Reshaping a minibinder against a DUF6817 domain-containing protein

The target was a DUF6817 domain-containing protein from a Chloroflexota bacterium, and the binder was a helical protein of 82 residues. All structures and effects on binding described here were computed, not measured.

Target sequence: MTNDTPRPVDALVDFLYSLGTAEIDHTGHDFLTHLRAVHDLLAEHHAGDELAAAGLFHSIYGTEKFQDFCLPLDRRQQVRELIGERAERIAWLNCIMDRSTLDAAVSAALAGEQHLAICDRDGNPPIAVTRKQLRDLAAVHLFDWLEQVERSEFGWDYRRSAYSEMARLVGADAQALHAKVFAREPQDSAQSAAGS

Starting design: MIKKKMKKILKIMIKIVEKKAKNKKFLKKFLREIGKASSDKFDEKKFKNLLRVFIFALKNSSNKKFQKLAKEIEKLLKKAEK

Structure prediction before any mutation:
């Protein structure tokens, strides 16, 4: 309870700056700029301070697709002291997970499954998640993608169905942001359809 | 060898889908991974992780037949890891 309140955002950004995140190029941005933008998107869409902090720290231990920035996992307590235990757990799950198991869990939750889990990438047993924890993780993971998709080398088709399902699980604000961002997709990337 | 284990797992999963229609989307993800079985794109780690998530749901079901089928899948997965 006492460890669930994130520090002020300026202190969190100072910490990330001290780790060198501003020097890492990430999809045409320095990485710190991306991290702040994810934080701000979550705050603007009423996710609350905990999820916004989780968004700021969503890559703190490295991820499946981005490992140029790796605070070691034995430093998790330091991160909990900065952003709180609930936010740190979401950031940690985002870092360690096998993304295919997130996608499967989101589909299962939308289909009414009550017993939800995701896996790490190291063969450990499944990590149980509540529906709320899964929704919070999906929100952070989705907003990370929505912030960068327009400039990402992975392109608009990268996990398109999975991100759409995450938006459905999270709710109306996430669906609206997803639609707004994807309205900017160039017609050339979508123009395999006949007719205009 | 991987193909034999996939066939046994698939047969068990088909039984489960017949009894619990809610898992059709789950099965679709497994079928997609199995479809890669004869190609470079098959990812055994990802396939095993998807199985673990599926087993978790079945083990915690109140349906005793699903609990029993989860144990069958677990035994197959353990043999695959040896």

The binder rested mainly on its third helix. There, Lys46, Leu50 and Val53 lay against the target's helical Ser100 and Thr101, while Asn49, Arg52, Phe56, Ala57 and Asn60 met target loops between Asp98 and Ala128. From the second helix, Phe26 and Lys29 reached the target's Ala108 and Ser107. Each step changed binder residues in the incumbent, the best design up to that point.

Step 1. Phe26Tyr and Lys46Ala were assessed together, and the verdict was a large predicted loss. Phe26 had rested on the target's Ala108, and Lys46 on its Ser100. The variant could not be placed reliably, leaving no new contacts to show whether the added hydroxyl or the missing lysine mattered.

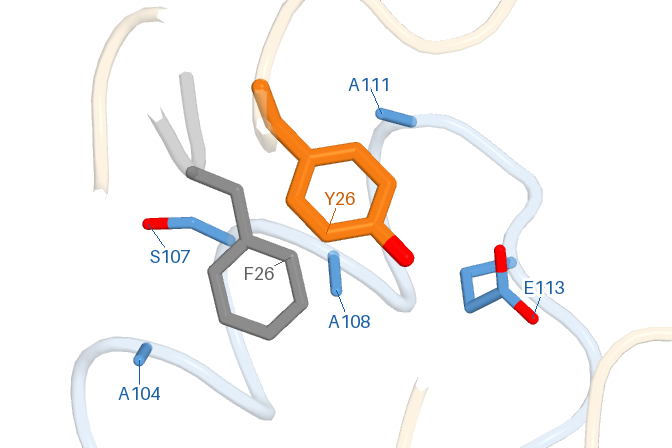
Phe26Tyr near the target's Ala108, with the old side chain gray, the new one orange and target residues blue. Only one of the repeated predictions is pictured each time, with dashes for its possible hydrogen bonds; the text goes by what most predictions agree on, which may be fewer bonds.

Step 2. For Arg52Leu with Ala57Glu, the predicted effect on binding was strongly unfavorable. Arg52 had leaned on the target's Pro126, and Ala57 on its Glu113. No dependable pose emerged, though repulsion between Glu57 and Glu113 was a plausible contributor.

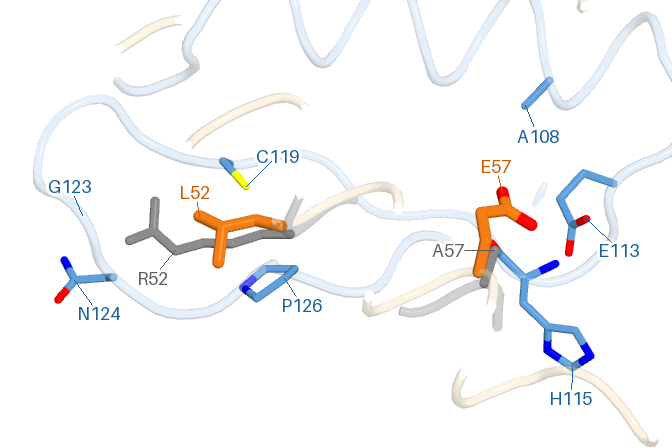
Arg52Leu and Ala57Glu with the target's Glu113 and Pro126.

Step 3. The sequence containing Lys20Gln and Phe56Met was predicted to bind far more loosely. Lys20, in the first helix, had no lasting target contact, whereas Phe56 had spanned the target's His115, Leu116, Ala117, Pro126 and Ala128. The new placement was uncertain, but flexible methionine may have been a poor substitute for a broad, rigid ring.

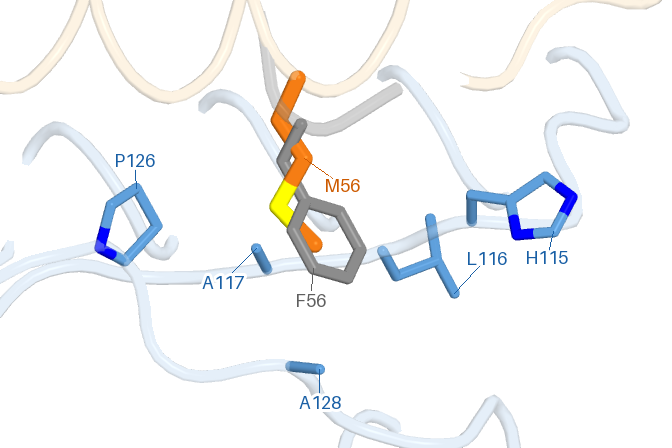
Phe56Met with the target's His115, Leu116, Ala117, Pro126 and Ala128.

Step 4. Introducing Lys25Arg and Ser61Thr decreased predicted affinity. Lys25 had sat near the target's similarly charged Arg168, and Ser61, in a loop, had grazed its His115. Neither replacement held a contact, and binder Ala57 came away from the target's Glu113, perhaps loosening that edge of the interface.

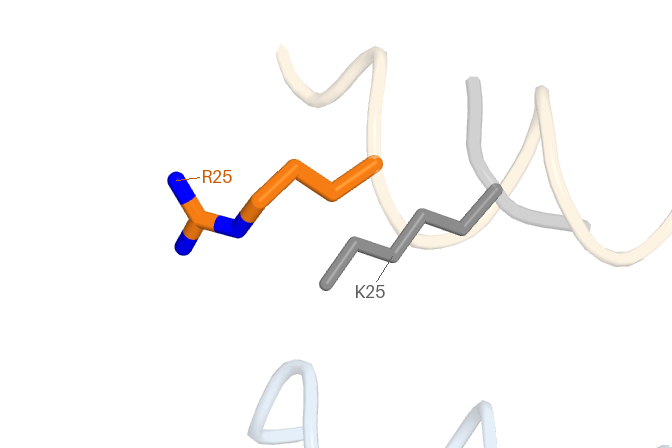
Lys25Arg, with no target residue close enough to draw.

Step 5. Arg52Lys and Asn60Phe together registered a large predicted loss. Arg52 had lain on the target's Pro126, while Asn60 had touched its His115 and formed a backbone hydrogen bond there. Lysine kept the charge but lacked arginine's flat end, and phenylalanine added nonpolar bulk. Without a trustworthy pose, the cause stayed open.

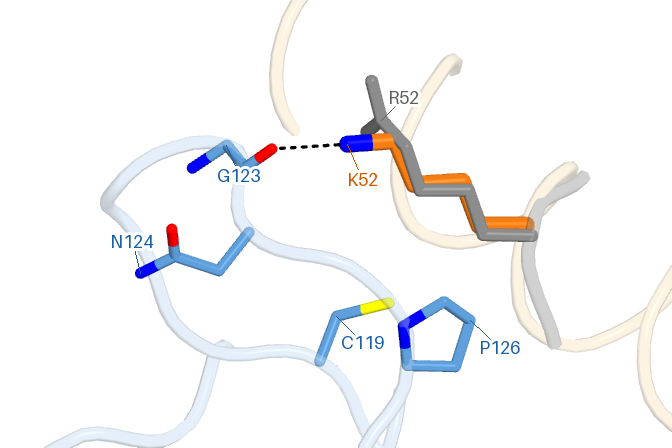
Arg52Lys near the target's Cys119 and Pro126.

Step 6. The computed effect of Phe56Thr with Ala57His was strongly unfavorable for binding. The complex was too uncertain to read, but short threonine probably could not cover the target loops as Phe56 had. Histidine also put a polar ring where alanine had met the target's Glu113.

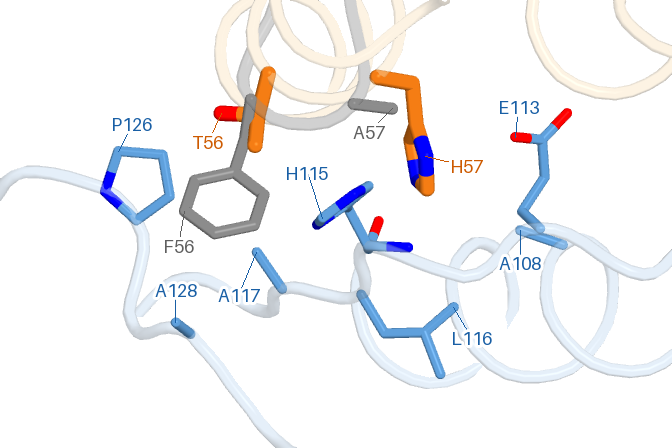
Phe56Thr and Ala57His with the target's Glu113, Leu116 and Pro126.

Step 7. With Lys45Leu and Lys46Glu, the binder was expected to hold the target far more loosely. Lys45 had hydrogen-bonded to the backbone of the target's Arg121, and Lys46 had touched its Ser100. No convincing pose remained. Leucine's side chain could not hydrogen-bond, and glutamate may have been unwelcome near the target's Asp98.

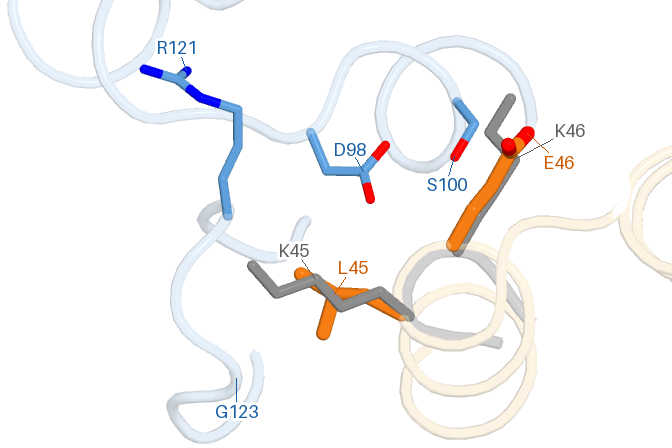
Lys45Leu and Lys46Glu with the target's Asp98, Ser100 and Arg121.

Step 8. Introducing Phe26Trp and Asn60Gln lowered predicted affinity. Tryptophan reached beyond the target's Ala108 to Ala111 and Glu113. Glutamine still touched the target's His115 but lacked the backbone hydrogen bond, and binder Phe56 slipped off target Leu116. The wider reach may have come at the expense of fit along the loop.

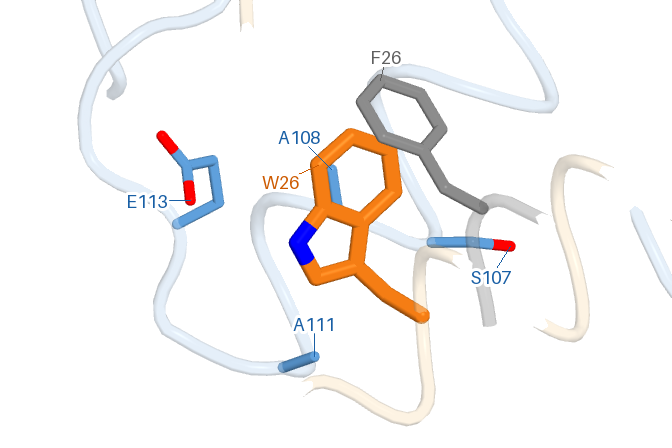
Phe26Trp with the target's Ala108, Ala111 and Glu113.

Step 9. Asn23Phe and Asn60Glu were tested, and the verdict was a large predicted loss. Asn23, in a loop, had made no stable target contact, while glutamate brought a longer, charged side chain to Asn60's place beside the target's His115. With the placement unresolved, contacts offered no explanation.

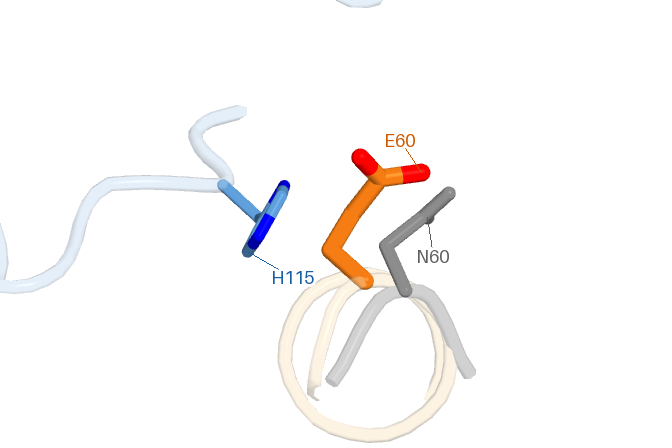
Asn60Glu beside the target's His115.

Step 10. For Leu50Lys with Arg52Val, the predicted effect was unfavorable. Lys50 kept the target's Ser100 but exchanged Thr101 for Ala104, and Val52 added Cys119 to Pro126. Binder Val53 gained the target's Ala104 and Ala105, but Asn49 lost its hydrogen bond to the backbone of target Asp120. That loss, or placing a charge where leucine had packed, may have outweighed the additions.

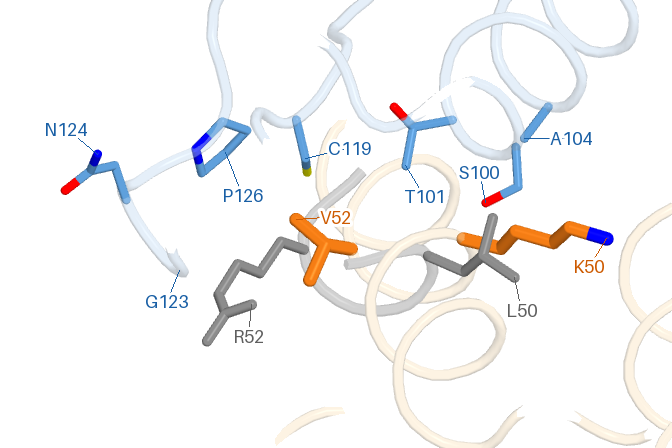
Leu50Lys and Arg52Val with the target's Ser100, Thr101, Ala104, Cys119 and Pro126.

Step 11. The sequence containing Phe56Tyr and Ala57Ile was predicted to bind more tightly, and it became the incumbent. Tyr56 retained only the target's Leu116 and Ala117, while Ile57 extended from Glu113 to Ala108 and Leu116, plausibly filling nonpolar space between helix and loop. Binder Phe26 gained target Ala111, Val53 gained Ile118, and Ser61 hydrogen-bonded to Glu113, although Asn60 lost its backbone hydrogen bond. The credit belonged to the pair.

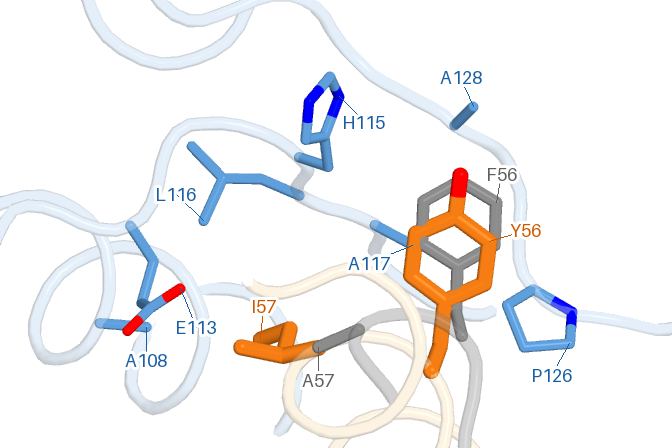
Phe56Tyr and Ala57Ile with the target's Ala108, Glu113, Leu116 and Ala117.

Step 12. Introducing Lys29Asn and Lys45Asp left predicted affinity about the same, and neither was kept. Lys29 had by then formed a salt bridge with the target's Glu165, whereas asparagine only brushed Glu165 and Ser107. Asp45 lost lysine's faint contacts with target Asp98 and Arg121. Neither lysine appeared essential in this design.

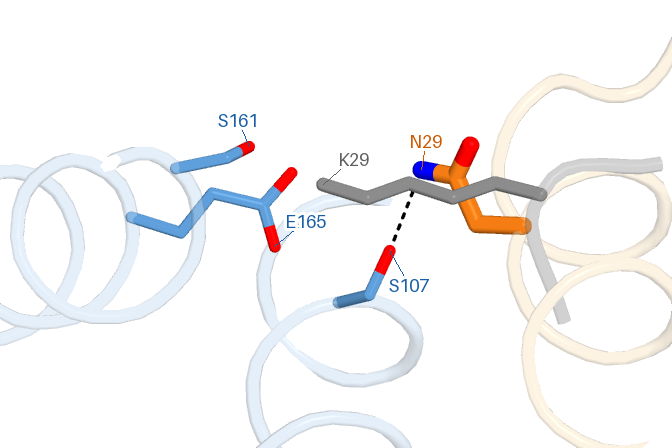
Lys29Asn with the target's Ser107, Ser161 and Glu165.

Step 13. Ile12Glu and Glu33Gln together registered a predicted gain, and both were carried forward. Position 12, in the first helix, had no steady target contact in either form. Glu33, in the second, had none either, but glutamine skimmed the target's Asp103 and Ala104. Removing a negative charge near Asp103 may have helped, though such light contacts explained little.

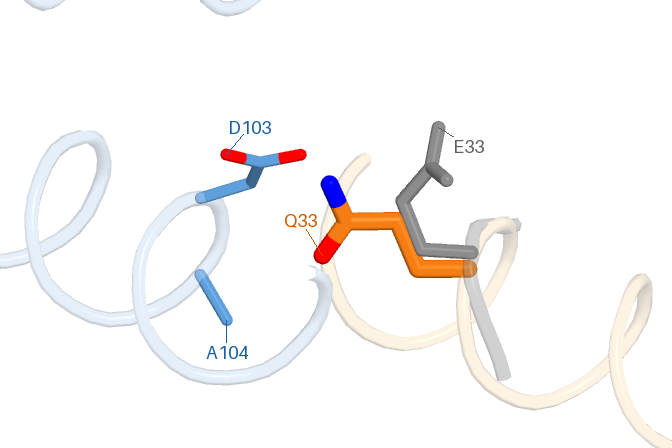
Glu33Gln with the target's Asp103 and Ala104.

Step 14. The computed effect of Lys25Pro with Phe54Tyr was favorable, and both joined the incumbent. Neither old residue had a steady contact; Pro25 now grazed the target's Ser107, and Tyr54 rested on its Ala104. Binder Lys29 gained target Ser107, Val53 gained Cys119, and Gln33 hydrogen-bonded to the Ser100 backbone. Binder Phe30, Leu50 and Val53 released target Ala104, Thr101 and Ala117, respectively, so the benefit may have come from a general resettling.

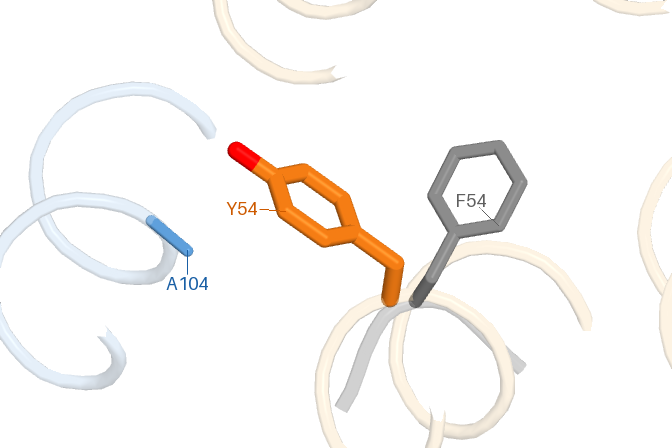
Phe54Tyr beside the target's Ala104.

Step 15. The sequence containing Phe30Leu and Phe66Tyr was predicted to bind about as tightly, and the incumbent stayed. Neither residue at position 30 held a target contact, and either ring at 66, in the fourth helix, lay on the target's Glu113. Binder Val53 regained target Ala117 while Gln33 lost its hydrogen bond, possibly an even trade.

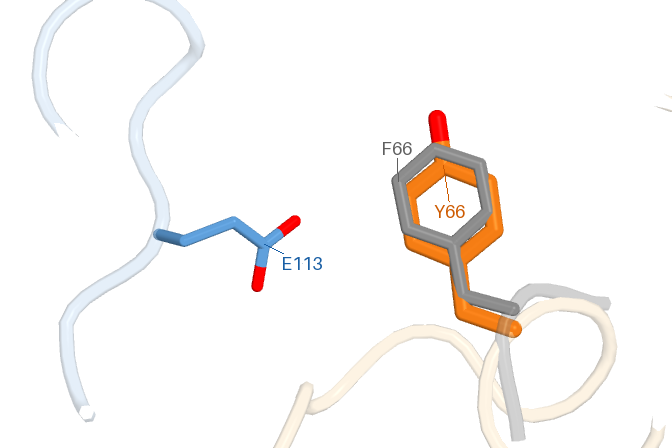
Phe66Tyr beside the target's Glu113.

Step 16. Introducing Glu18Lys and Phe66Tyr left predicted affinity essentially unchanged, and neither was adopted. The charge reversal in the first helix made no target contact. Tyr66 again lay on the target's Glu113, its hydroxyl apparently adding little, and binder Val53 again reached target Ala117.

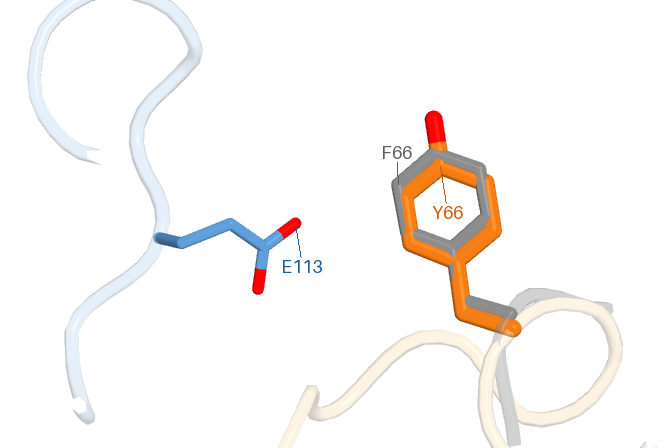
Phe66Tyr with the target's Glu113.

The best design came from step 14 and carried Ile12Glu, Lys25Pro, Glu33Gln, Phe54Tyr, Phe56Tyr and Ala57Ile. It was predicted to bind far better than the starting design, with a confidently modelled interface.

Final design: MIKKKMKKILKEMIKIVEKKAKNKPFLKKFLRQIGKASSDKFDEKKFKNLLRVYIYILKNSSNKKFQKLAKEIEKLLKKAEK

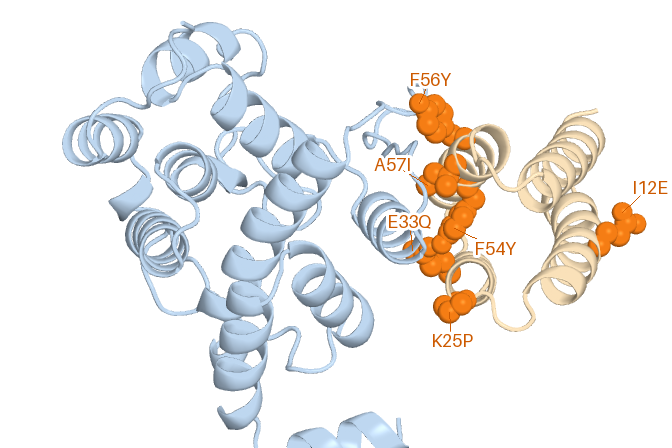
The final complex, with the target pale blue, the binder pale orange and the changed side chains as orange spheres.

The predictions favored a third helix that laid largely nonpolar side chains across the target's helix and loops: Leu50 on Ser100, Val53 on Thr101, Ile118 and Cys119, Tyr54 on Ala104, an aromatic Tyr56 on Leu116, Ala117 and Pro126, and a branched Ile57 on Ala108 and Glu113. Binder Phe26 and Phe66 flanked this core, while Arg52 and Asn60 rested on target Pro126 and His115.

Around it, the models favored polar partners. Binder Lys46 formed salt bridges with target Glu64 and Asp98, Asn49 hydrogen-bonded to Asp98 and the Asp120 backbone, Ser61 to Glu113, and a neutral Gln33 to the Ser100 backbone.

Because changes came in pairs, the warnings remained tentative. The predictions disfavored designs that lost the ring at binder position 56, put glutamate or histidine at 57, charged position 50, enlarged 26 or 60, or replaced Lys46 or Arg52.